User: The target is an LSM domain-containing protein from Thermococcus. Where does this minibinder sit on it?

Target: MSEGSPPLLEKILENWKGKKVALAVGGDHSFTGTLEEFDEEIVVLKNVIDVVGNQGKSLIVKIDDVNWIMLLE

Starting binder: MREEELERFLRLLRRVARVAARDANLSEESPVFRRLVAALAKGLLKNSHGPVAIRIQETESPLFSVDVEDLDGKDIIRVRVPKNLEENN

Model: It covers an exposed strand edge and the surface around it. The binder's first strand pairs with target Lys57, Ser58 and Ile60, while its first helix lies over that isoleucine and faces the target's acidic Glu36, Asp39 and Glu41. Binder positions 71, 72 and 74 meet target His29. All structures here are modeled, and every verdict on binding is computed from them rather than measured.

User: How does a candidate with Q57Y/K74Q, in the first and third strands, fare?

Model: It ranks far lower than the start. Tyr57 trades a hydrogen bond to the backbone of target Gln55 for packing against that residue and Gly56, while Gln74 still rests on target His29. Neither change can be blamed individually.

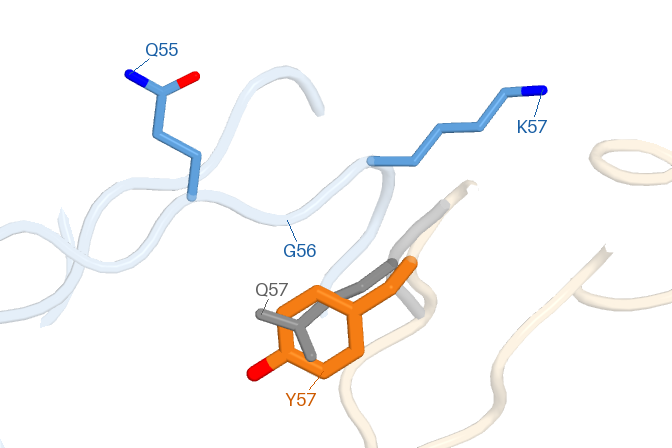
Q57Y beside target Gln55, Gly56 and Lys57, with the old side chain gray, the new one orange and target residues blue. The close-ups each come from a single predicted structure, whose polar contacts are dashed; the text follows the consensus of the predictions, so the two can differ.

User: What about L71E, in the second strand?

Model: It is predicted to be harmless, though no improvement. Leu71 lies against target His29 and forms a backbone hydrogen bond with it, whereas Glu71 only grazes it. New contacts from binder Pro51 and Val52 to target Asp65 may compensate. The start remains the working design.

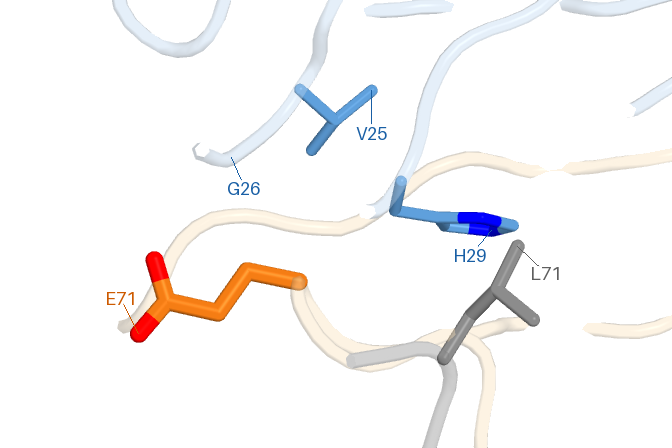
L71E near target Val25, Gly26 and His29, with the old binder overlaid on the new pose.

User: And I54Q/R55P, in the first strand?

Model: That candidate scores far below the start. Ile54 normally pairs with target Ile60 and Arg55 forms a salt bridge with target Asp50, but the variant cannot be placed reliably. Proline may distort the strand, and glutamine may suit the nonpolar contact poorly.

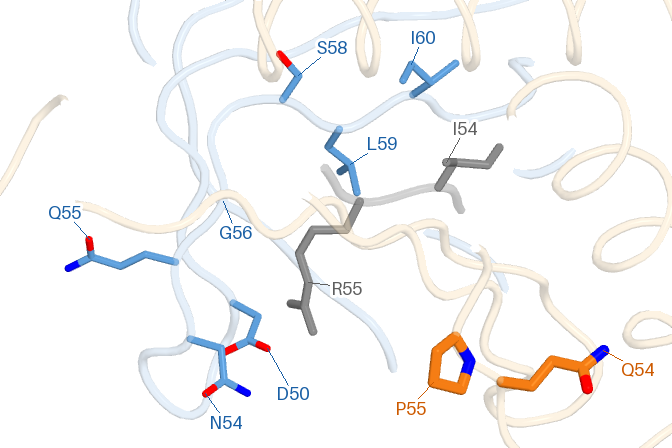
I54Q/R55P superimposed on the earlier pose, near target Asp50, Leu59 and Ile60.

User: What does L71E/K74L do?

Model: It is predicted to boost binding greatly, and this becomes the working design. Glu71 keeps the contacts with target His29, and Leu74 packs against target Val25 as well as the histidine that lysine met. Since L71E alone is neutral, the gain likely comes from leucine fitting this nonpolar spot.

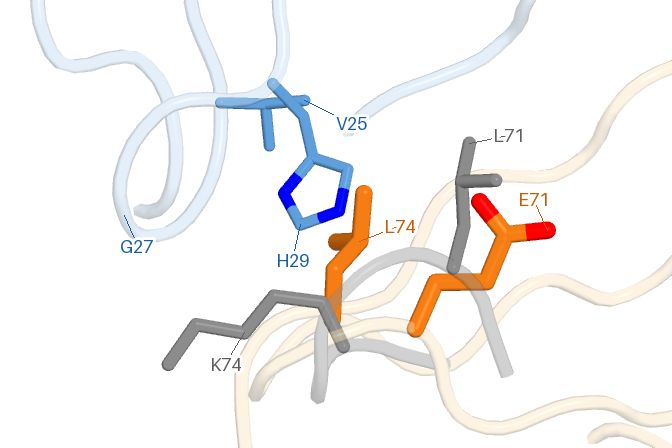
L71E/K74L beside target Val25, Gly27 and His29.

User: How about D23E/P51S, in the first helix and a loop?

Model: The pair ranks about level with the working design and is not kept. Glu23 preserves aspartate's hydrogen bonds to target Lys57 and Ser58, although it approaches the like charge of target Glu36. Ser51 retains proline's contact with target Asp65 but not Gly26.

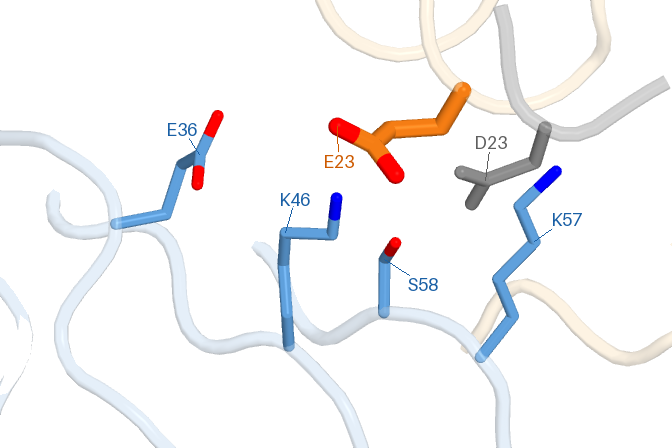
D23E among target Glu36, Lys46, Lys57 and Ser58.

User: What happens with I54E/L74I?

Model: This is expected to be a much weaker binder. No dependable pose shows what becomes of the packing on target Ile60, Val25 and His29. Putting a charge against Ile60 is plausibly costly, but isoleucine's different branching at binder position 74 could also matter.

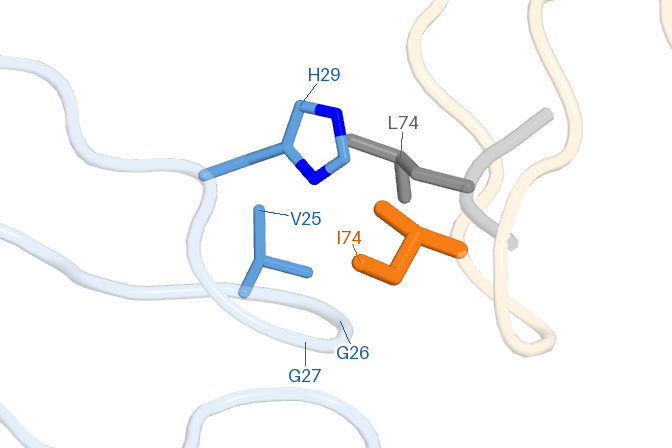
L74I overlaid on the earlier pose, near target Val25, Gly26, Gly27 and His29.

User: And R11H/L74A?

Model: It ranks far lower than the working design. In the helix, His11 gives up arginine's salt bridge to target Glu41, though it hydrogen-bonds to target Asp39. Ala74 appears too short to reach target Val25 and His29. Either loss could contribute.

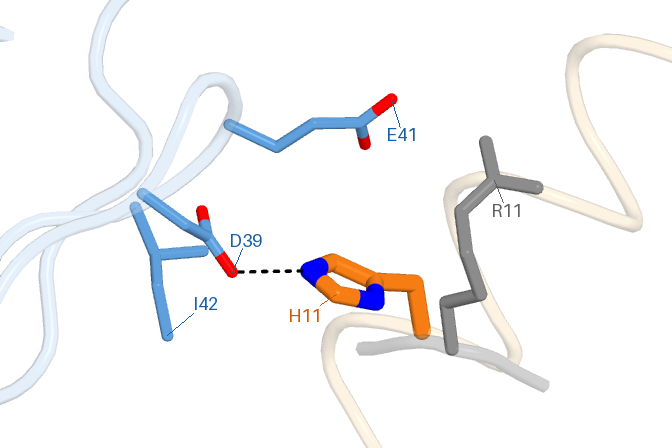
R11H beside target Asp39, Glu41 and Ile42.

User: What is the effect of R22P, in the first helix?

Model: It is predicted to be very harmful. Arg22 forms a salt bridge with target Glu36 and a hydrogen bond with target Ser58, and proline makes neither. Binder Asp23 also loses its hold on target Lys57 and Ser58, suggesting that proline, which lacks a backbone amide hydrogen, disturbs this helical turn.

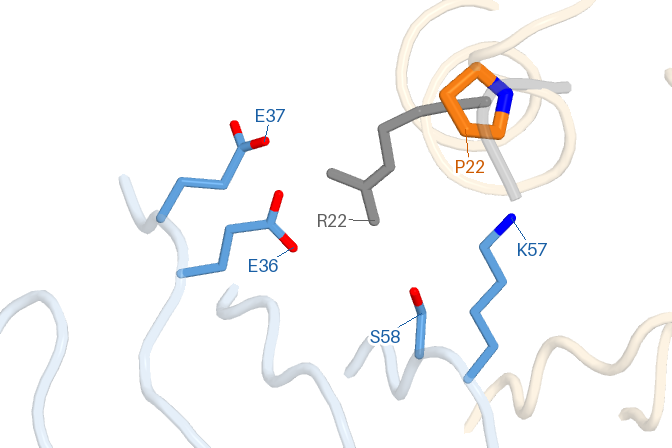
R22P near target Glu36, Glu37, Lys57 and Ser58.

User: How does V16I/I54V compare?

Model: It scores far below the working design. Both residues still touch target Ile60, and the strand pairing survives, so the contacts do not explain the drop. The fit around Ile60 may be sensitive to small differences in shape.

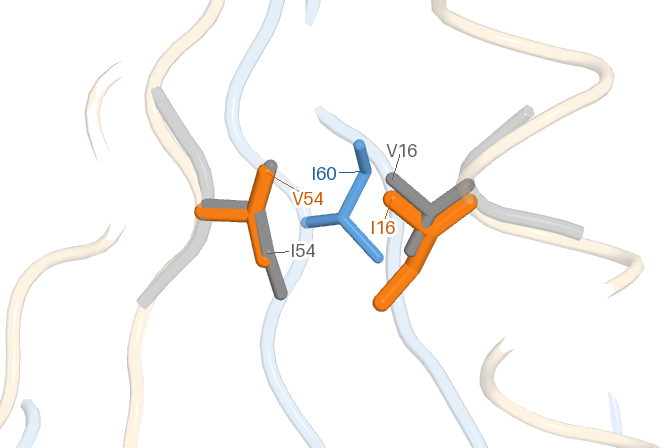
V16I/I54V around target Ile60.

User: What about R55T?

Model: It is predicted to be harmless, but is not carried forward. In the working design, Arg55 lies against target Phe31 and forms a salt bridge with target Asp50. Threonine only brushes target Ser58 and Leu59, so that salt bridge seems dispensable.

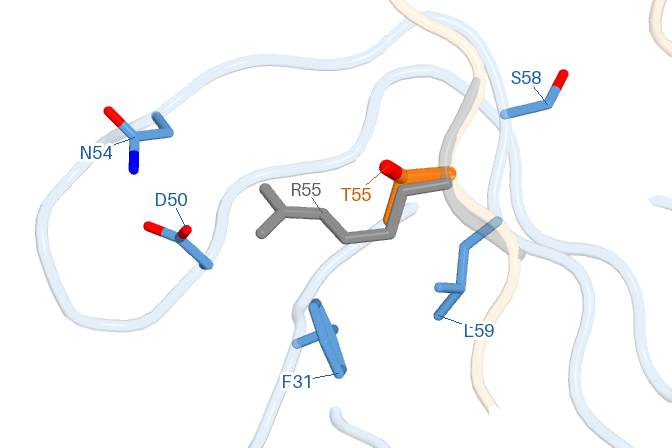
R55T with target Phe31, Asp50, Ser58 and Leu59.

User: And D23I?

Model: This change is predicted to diminish binding. Isoleucine still leans on target Lys57, but aspartate's hydrogen bonds to that residue and target Ser58 disappear. Glutamate keeps them and is tolerated, which suggests this position needs a hydrogen-bond acceptor.

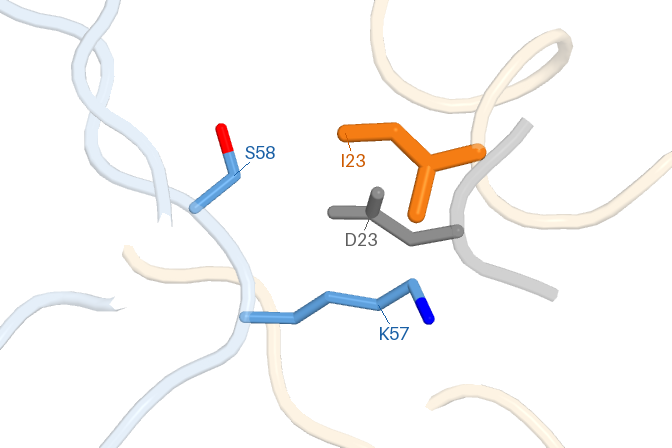
D23I beside target Lys57 and Ser58.

User: Where does L74T rank?

Model: Far lower than the working design. Leucine's packing on target Val25 and His29 is gone, and the smaller, more polar threonine finds no lasting contact. This single change supports the idea that position 74 needs both reach and nonpolar character.

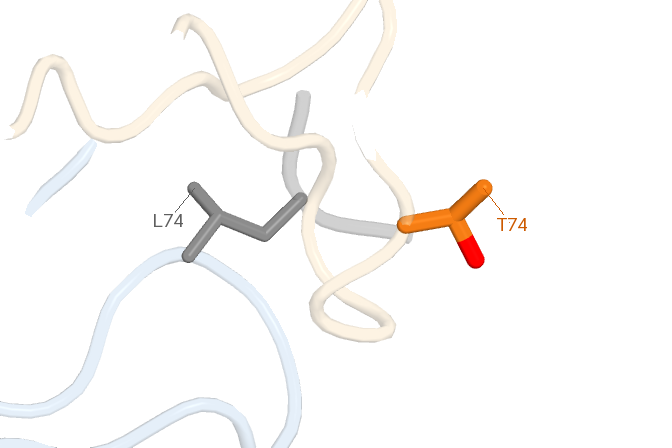
L74T with the old binder overlaid on the new pose and no target residue near enough to draw.

User: What comes of R11T/D72L?

Model: The candidate is expected to be a much weaker binder. Thr11 loses the salt bridge and packing with target Glu41, while loop position 72 hardly meets the target before or after. The lost charge pair is a plausible cause, although no candidate tests it alone.

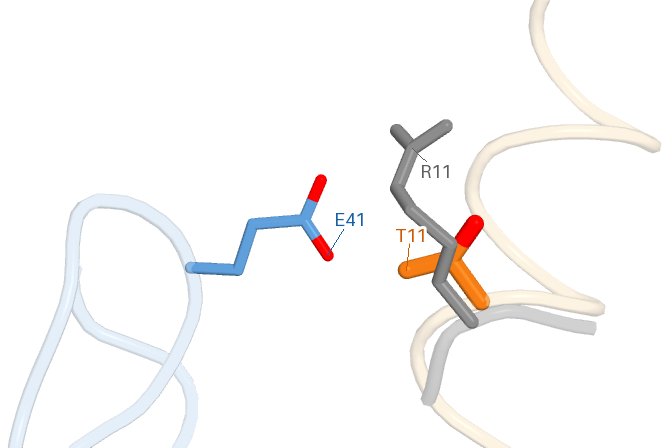
R11T beside target Glu41.

User: And I56L/Q57E, in the first strand?

Model: It scores below the working design. Leu56 maintains the backbone pairing with target Lys57 and Ser58 but loses isoleucine's packing on the serine. Binder position 57 stays peripheral. Leucine's lower preference for strands or the added charge could be responsible.

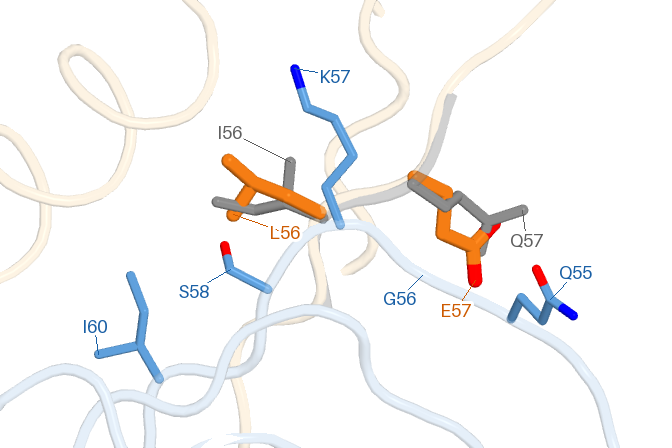
I56L/Q57E along target Gln55, Gly56, Lys57, Ser58 and Ile60.

User: How does V16Y/A53F fare?

Model: It is predicted to diminish binding sharply. Val16 sits on target Ile60 and Ala53 skims the target strand around it, but the variant has no trustworthy pose. Two aromatic rings may be too bulky for this space.

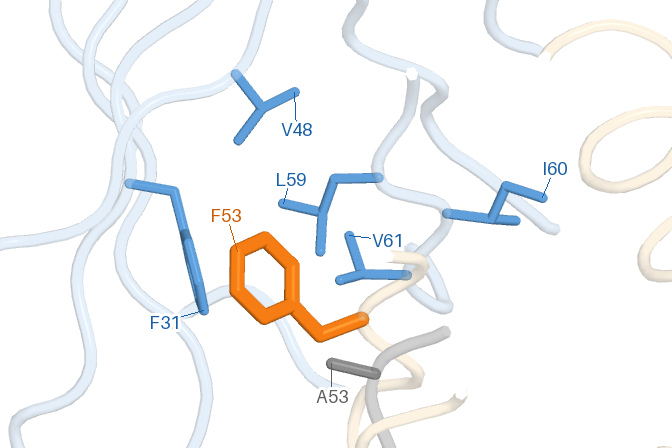
A53F superimposed on the earlier pose, near target Phe31, Val48, Leu59, Ile60 and Val61.

User: What about V52E/E71V, in the first and second strands?

Model: That pair ranks lower. Glu52 loses valine's packing on target Lys62 and the backbone hydrogen bond to target Asp65, whose charge may repel it. Val71 keeps its backbone bond to target His29 but no longer packs there. The two effects cannot be separated.

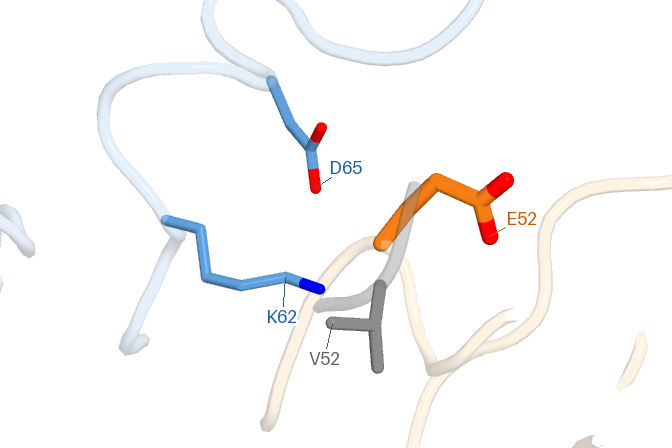
V52E beside target Lys62 and Asp65.

User: What does R55F do?

Model: It is predicted to be helpful and joins the working design. Arginine's contacts with target Phe31 and Asp50 give way to a ring lying against target Val48, Asn54, Gln55, Gly56 and Leu59. Binder Gln57 also regains its hydrogen bond to the target backbone. Covering this partly nonpolar patch seems worth more than the salt bridge.

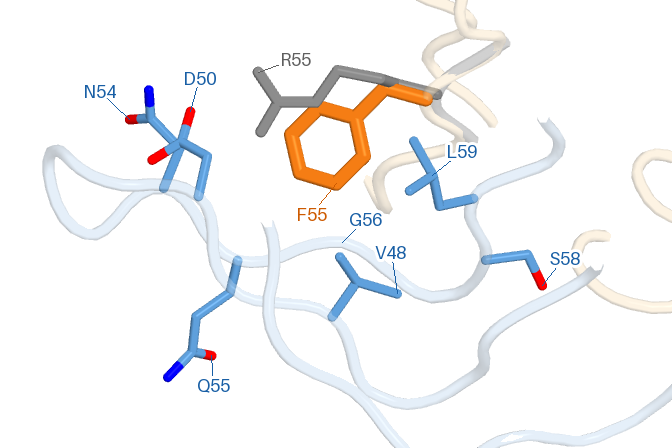
R55F among target Val48, Asp50, Asn54, Gln55, Gly56 and Leu59.

User: And R15W, in the first helix?

Model: It scores about the same as the working design, so Arg15 stays. Tryptophan replaces salt bridges to target Glu37 and Asp39 with packing on both and a hydrogen bond to Asp39, and it covers target Ile42 and Val44. Binder Arg18 and Arg22 pick up target Glu37, which may help balance the exchange.

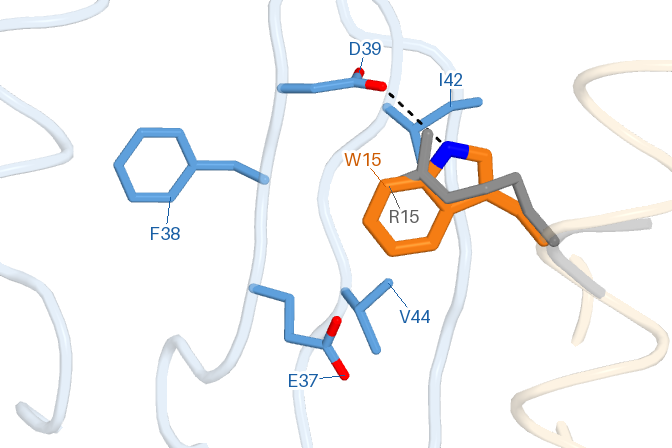
R15W near target Glu37, Asp39, Ile42 and Val44.

User: How does F55I compare?

Model: It ranks roughly level, and Phe55 is retained. Isoleucine packs against target Phe31 instead of the patch around target Val48 and Leu59. Sizeable hydrophobic side chains can apparently use this surface in more than one way.

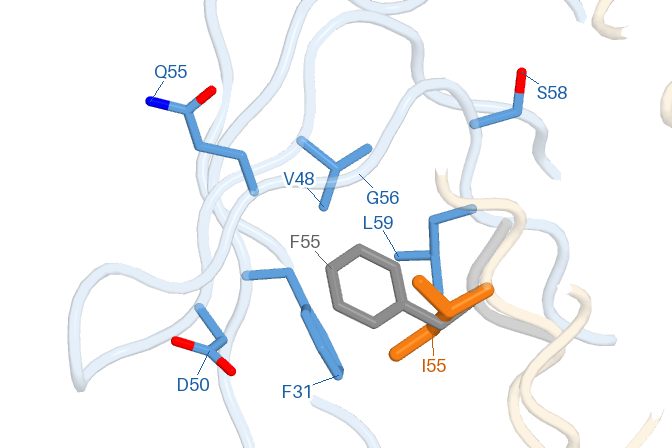
F55I with target Phe31, Val48 and Leu59.

User: Which design comes out best overall?

Model: The one carrying R55F/L71E/K74L, which is expected to be a much stronger binder than the start and has a confidently predicted interface.

Final binder: MREEELERFLRLLRRVARVAARDANLSEESPVFRRLVAALAKGLLKNSHGPVAIFIQETESPLFSVDVEDEDGLDIIRVRVPKNLEENN

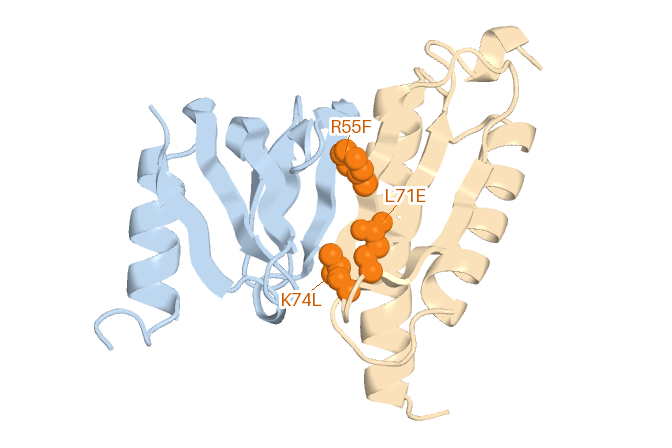
The whole final complex, with the target pale blue, the binder pale orange and the side chains of R55F/L71E/K74L as orange spheres.

User: What does this target want from a binder?

Model: The predictions favor a paired strand with hydrophobic packing around it. Binder Ile54 and Ile56 supply the backbone pairing, while Val16, Val19 and Ile54 enclose target Ile60. The clearest preferences are leucine at binder position 74, against target Val25 and His29, and phenylalanine or isoleucine at binder position 55.

Along the helix, they favor keeping Arg22 and probably Arg11 opposite the target's acidic residues, with a hydrogen-bond acceptor at position 23 for target Ser58. Binder position 15 accepts arginine or tryptophan.

They disfavor proline at binder position 22, a nonpolar residue at 23 and short side chains at 74. On the less certain evidence of paired changes, they also argue against proline in the pairing strand, polar residues at 54, an acid at 52, and resizing the side chains around target Ile60.